Interviewer: The target is a bacterial DUF302 domain-containing protein: MSQTDPAYGYTTHLPGIPFAEARTRVTDALKAQGFGVLTEIDVTATLKAKLDKDFRQYVILGACNPALAFKALSAELGIGLMLPCNVCVWEEEGGSVVSIVKPSAMFQVVQSEALDEVMRDADARLQQALTQVAAR

The starting nanobody, numbered sequentially along its chain, is: QLQLVESGGGLVQPGGSLRLSCEASGSGFSIEAMAWYRQAPGKQRELVAWISTIGITGYADSVKGRFTISRDNAKNTVYLQMNSLRPEDTAIYYCAALAGKGGTLDLHWGKGTPVTVSS

A model of the two together, with the target as the first chain:
Amino acid sequence: MSQTDPAYGYTTHLPGIPFAEARTRVTDALKAQGFGVLTEIDVTATLKAKLDKDFRQYVILGACNPALAFKALSAELGIGLMLPCNVCVWEEEGGSVVSIVKPSAMFQVVQSEALDEVMRDADARLQQALTQVAAR
Amino acid sequence: QLQLVESGGGLVQPGGSLRLSCEASGSGFSIEAMAWYRQAPGKQRELVAWISTIGITGYADSVKGRFTISRDNAKNTVYLQMNSLRPEDTAIYYCAALAGKGGTLDLHWGKGTPVTVSS
């Protein structure tokens, strides 16, 4: 049977959608919510290059909404250890999976109202990005 | 399992108003973002407005200033107040809810409620 989706992320399955299309959908959906992709880790290529291991198509995207990042960093410089918001896309049998980190999992200890507000705003926008990805 | 039931559609003259409602029902679901989509004949379904559980909203450019989305979390109900309606707003309006268990979310759709704006 399938693996359980992570409790620390918002995850949707896209039956029949190839990896490249799923990646484009999530990138476009993130942009609509003000999130640009600032970093990218091609896990498939990295594992092949470093370990000579074959791995399903899998990418980690570092998504950033600059206005939210500015508010968070202005409130606490150290929060940069938890940024950017990671978004994963991977291939599975018969389709693709998109998984976006829950901001609450990133900020398990909230010590200011400013960070709590940024977390809740990011959470809402990332959920809507996932809605757009799932809406096809 | 999760049911979304729209109401409030109908025929209205240009410049008129309608208020759409959508109630979500079903046990065991965590309902997150809710949204209204619309689909005109021969066109692709498009997002109209969305709203988070804490009231953060977004709108399509074509409806900004005329439509207002709101929700009542206690009733799991989302509303769309549509003012200054135009013939190009004619479409079937679909309620959508992002819902699921734990971190696994699926988009659930209502059956749709037709809106016709005509003289």

Designer: All structures and binding effects here are computed predictions, not measurements.

Interviewer: What happens when the nanobody takes W to F at position 50, S to D at position 52 and L to W at position 107?

Designer: A large predicted loss. W50 and S52 in CDR2 originally meet target A124, while L107 in CDR3 rests against target T131, A134 and A135. The variant cannot be placed reliably, and no single edit can be blamed.

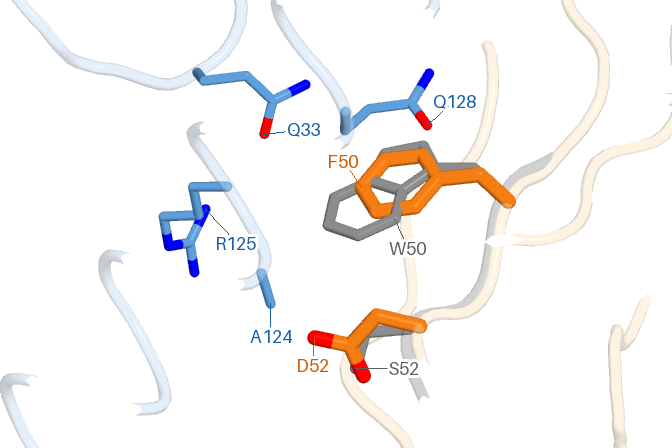
W to F at position 50 and S to D at position 52, overlaid on the earlier pose near target A124 and Q128, with old side chains gray, new ones orange and target residues blue. Each close-up shows one of several predicted models, with close polar atoms joined by dashes; the text counts only contacts that most of the models share.

Interviewer: What about L to N at position 98, T to H at position 104 and L to T at position 107?

Designer: Together they are predicted to be very damaging, leaving no dependable binding mode. Both leucines lie against a target helix, and T104 hydrogen-bonds to target D5, so nonpolar and polar contacts may both suffer.

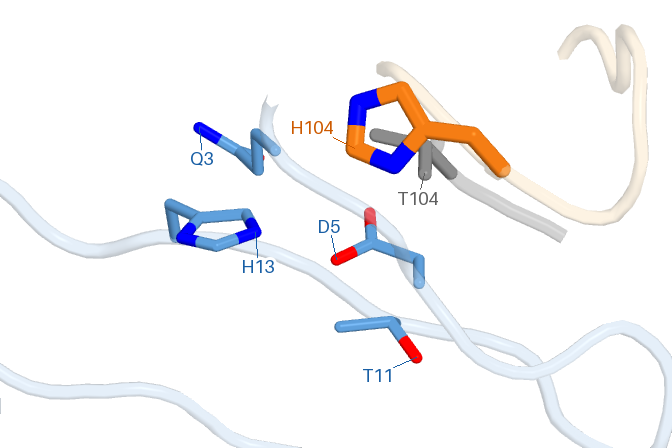
T to H at position 104, near target D5, T11 and H13.

Interviewer: And G to A at position 102?

Designer: It is predicted to be tolerated, without benefit. This CDR3 glycine has no consistent partner, and alanine only grazes target D5. The starting design stays.

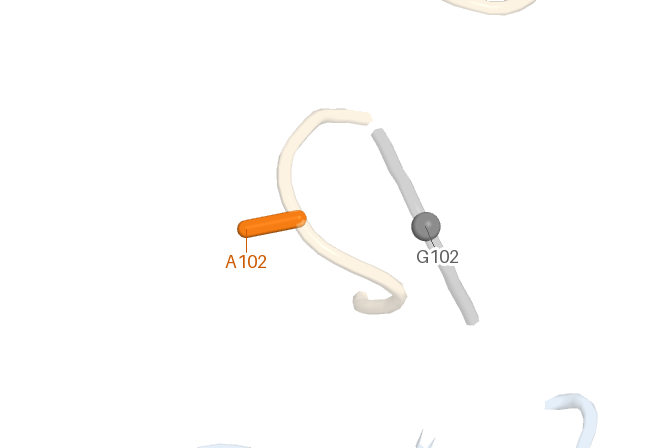
G to A at position 102, with no target residue close enough to show.

Interviewer: How does L to F at position 105 fare?

Designer: It is predicted to boost binding, giving the best design so far. This CDR3 residue keeps its backbone hydrogen bonds to target T11 and T12 and still meets target Y10, though no longer L130. An aromatic ring may suit that tyrosine better.

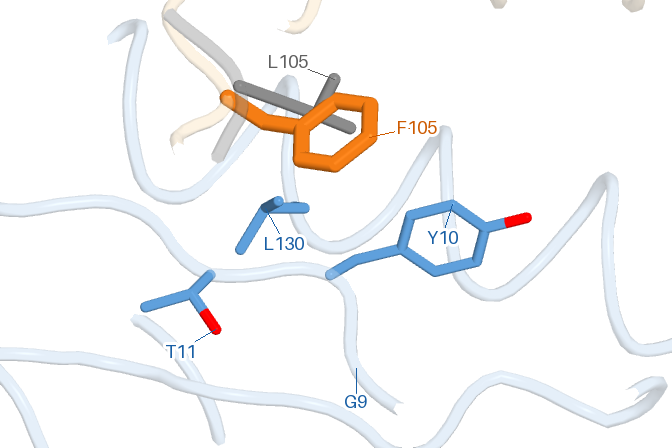
L to F at position 105, near target Y10, T11 and L130.

Interviewer: With F105 in place, what does I to N at position 54 do?

Designer: Predicted binding is essentially unchanged, so I54 stays. Either side chain lies against target R120, suggesting that this CDR2 contact need not be hydrophobic.

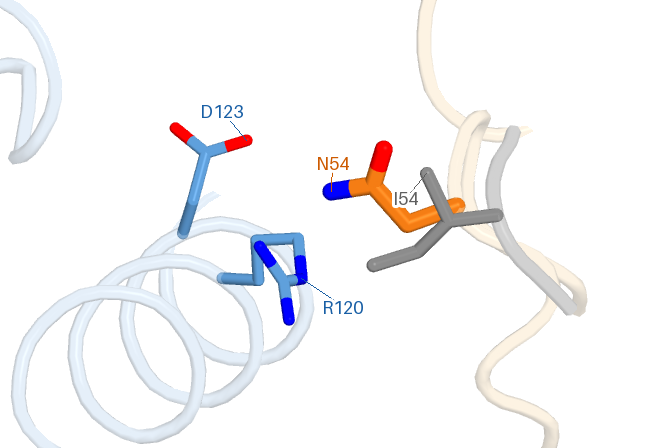
I to N at position 54, near target R120 and D123.

Interviewer: And T to G at position 104?

Designer: That is predicted to diminish binding sharply. Threonine's hydrogen bond to target D5 gives way to one from the glycine backbone. The hydroxyl probably suits aspartate better, and glycine may also loosen the loop.

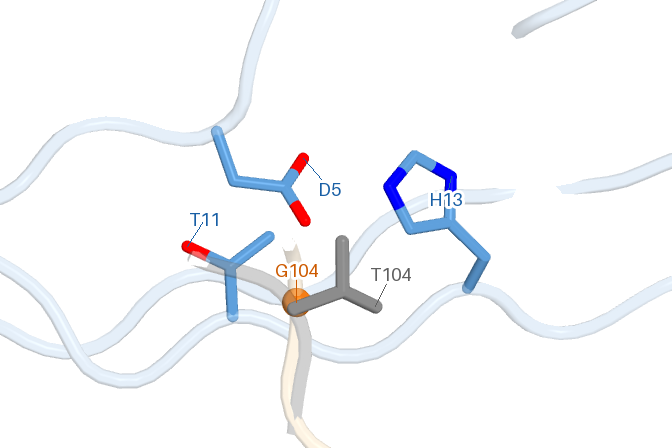
T to G at position 104, near target D5, T11 and H13.

Interviewer: What of E to Y at position 32, W to T at position 50 and I to N at position 54?

Designer: The predicted loss is large, with no trustworthy placement. Beforehand, E32 in CDR1 touches target Q127, and W50 covers target A124, R125 and Q128. Since N54 alone is tolerated, suspicion falls on the other edits, without separating them.

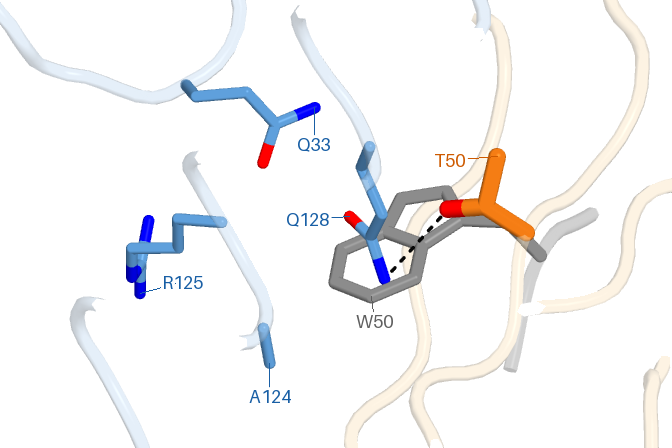
W to T at position 50, near target A124, R125 and Q128.

Interviewer: How about L to M at position 107?

Designer: A predicted loss. Methionine keeps target T131 and A134 but drops A135, as does the nanobody's framework Y37. A new contact between nanobody L98 and target T131 apparently fails to compensate. Leucine's branched shape may fit this patch better.

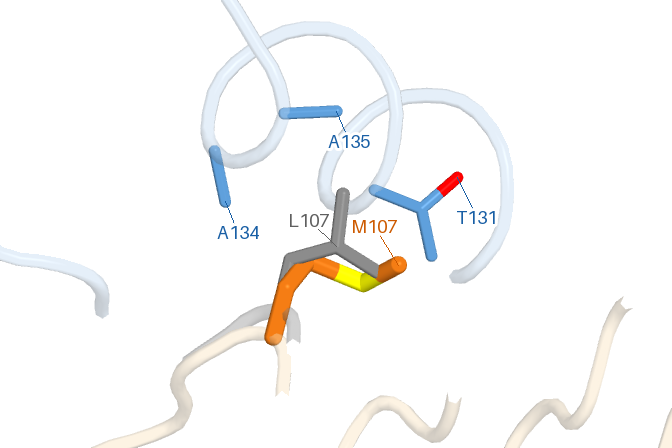
L to M at position 107, near target T131, A134 and A135.

Interviewer: And L to F at position 107?

Designer: It is predicted to be severely damaging. No reliable complex emerges, so the new contacts are unknown, but the ring may be too bulky where leucine fits against target A134 and A135.

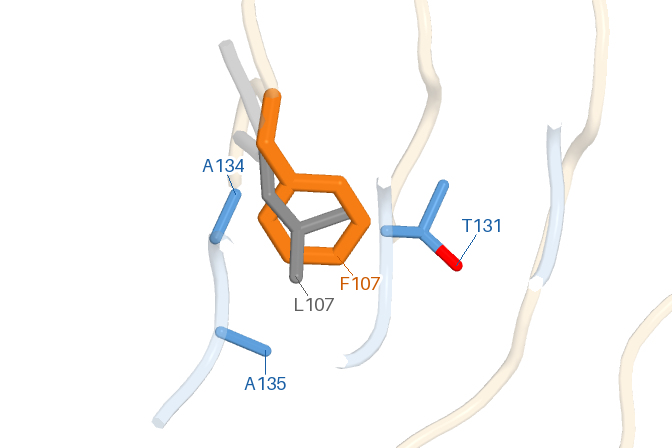
L to F at position 107, near target T131, A134 and A135.

Interviewer: What comes of I to D at position 54, F to L at position 105 and L to D at position 107?

Designer: A large predicted loss, without a settled arrangement. The variant removes the favored ring beside target Y10 and puts charge where leucine meets the target's alanines. Both plausibly hurt, though each edit's share is unclear.

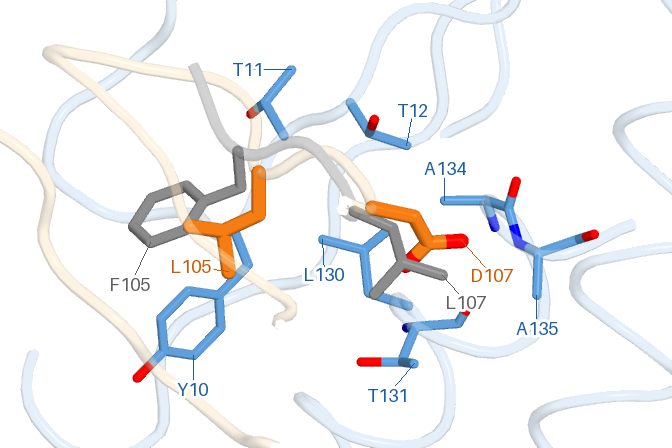
F to L at position 105 and L to D at position 107, overlaid on the earlier pose near target Y10, T131, A134 and A135.

Interviewer: What about G to K at position 58?

Designer: It is predicted to be advantageous, and joins F105 in the best design so far. Glycine has no stable contact, whereas lysine reaches from CDR2 to target Q128. Nanobody W50 also gains hydrogen bonds to target Q128 and T131, which may outweigh reduced packing by nanobody S52 and I56.

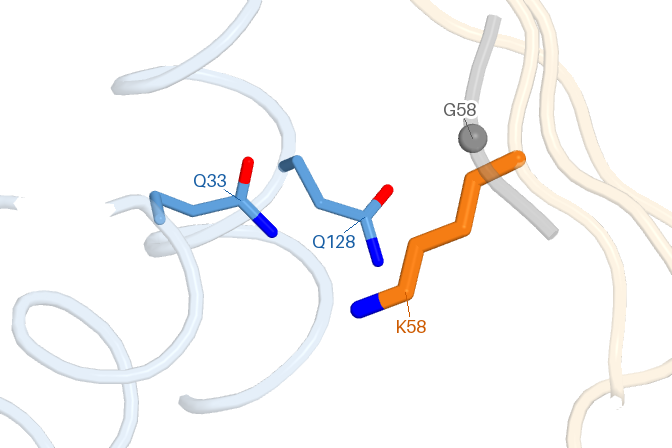
G to K at position 58, near target Q33 and Q128.

Interviewer: And S to F at position 52, G to L at position 102 and T to H at position 104?

Designer: These are predicted to diminish binding greatly, leaving the placement uncertain. Bulky residues replace small ones that only brush the target, and the threonine bonded to target D5 disappears. Crowding or that lost bond could be responsible.

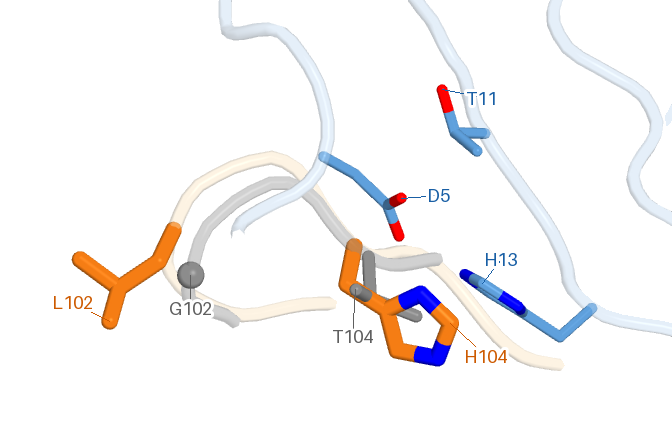
T to H at position 104 and G to L at position 102, overlaid on the earlier pose near target D5, T11 and H13.

Interviewer: And S to G at position 52, G to N at position 103 and F to Y at position 105?

Designer: A predicted gain, so all three carry forward. Where glycine only skims the target, N103 settles against target D5, P6 and A7 and hydrogen-bonds to the D5 backbone. Y105 adds contact with target L130 and a hydrogen bond to target K102, presumably through its hydroxyl. G52 has no lasting contact, and nanobody A33 and W50 lose hydrogen bonds to target Q127 and Q128, respectively. Credit belongs to the combination.

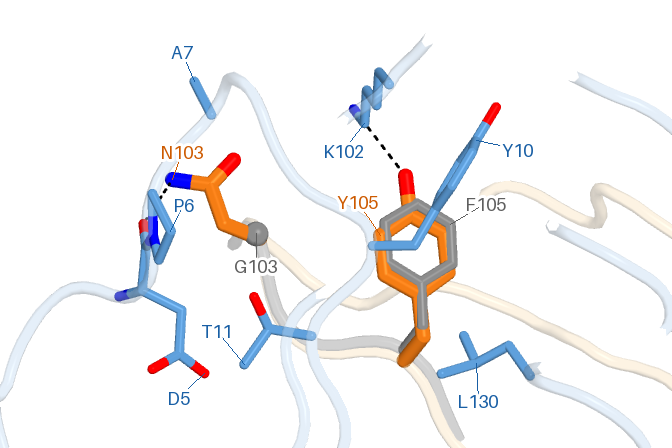
F to Y at position 105 and G to N at position 103, near target D5, P6, A7, Y10 and K102.

Interviewer: What does Y to N at position 105 do?

Designer: It is predicted to be damaging. Asparagine keeps the backbone bonds to target T11 and T12 and still touches target Y10 and L130, but loses target K102. Nanobody E32 also loses its hydrogen bond to target Q127. The ring's size and reach seem to matter.

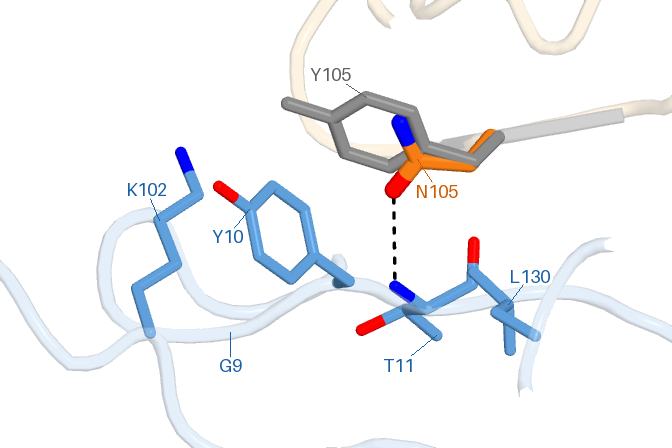
Y to N at position 105, near target Y10, K102 and L130.

Interviewer: And L to T at position 98?

Designer: The predicted loss is large, and the variant has no convincing docked position. Leucine in CDR3 lies against target Q127 and L130, and the shorter, more polar threonine probably cannot fill that space.

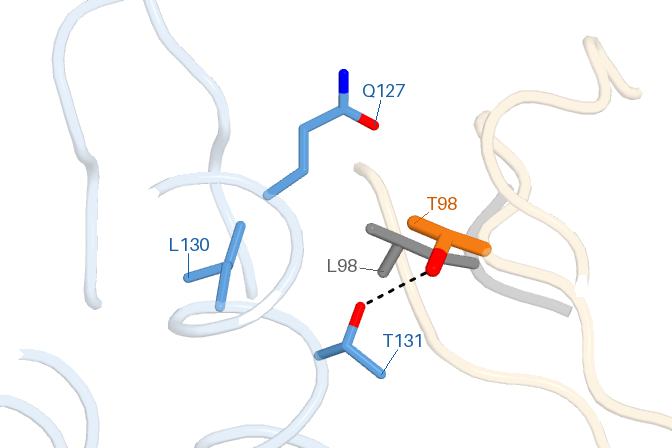
L to T at position 98, near target Q127, L130 and T131.

Interviewer: Which design is best overall?

Designer: The one carrying G52, K58, N103 and Y105, a large predicted gain over the start with a confidently modelled interface: QLQLVESGGGLVQPGGSLRLSCEASGSGFSIEAMAWYRQAPGKQRELVAWIGTIGITKYADSVKGRFTISRDNAKNTVYLQMNSLRPEDTAIYYCAALAGKGNTYDLHWGKGTPVTVSS

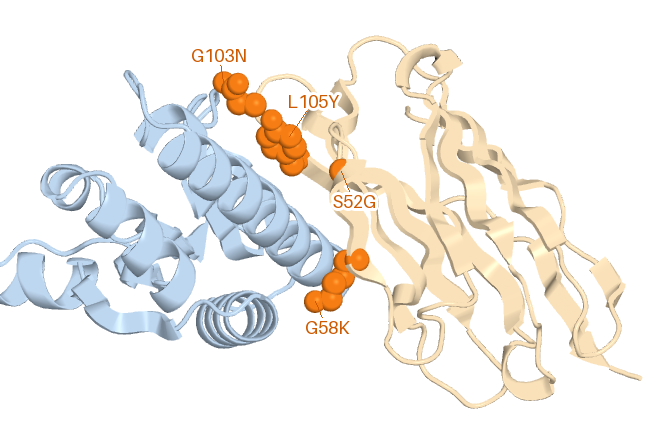
The final complex, with the target pale blue, the nanobody pale orange and side chains that differ from the start as orange spheres.

Interviewer: What does this target want from a binder?

Designer: The predictions favor a CDR3 whose backbone pairs with the target strand at T11, with an aromatic residue at position 105 beside target Y10. They favor threonine at 104 for target D5, and leucines at 98 and 107 against the target helix. Tyrosine at 105, asparagine at 103 and glycine at 52 are supported as a set.

In CDR2, they favor lysine at 58 near target Q128. W50 covers the same helix, though it is never edited alone. Nanobody positions 54 and 102 tolerate asparagine and alanine, respectively. The edits to avoid are glycine at 104, small polar residues at 98 or 105, and replacements for leucine at 107, where even methionine and phenylalanine are predicted to diminish binding.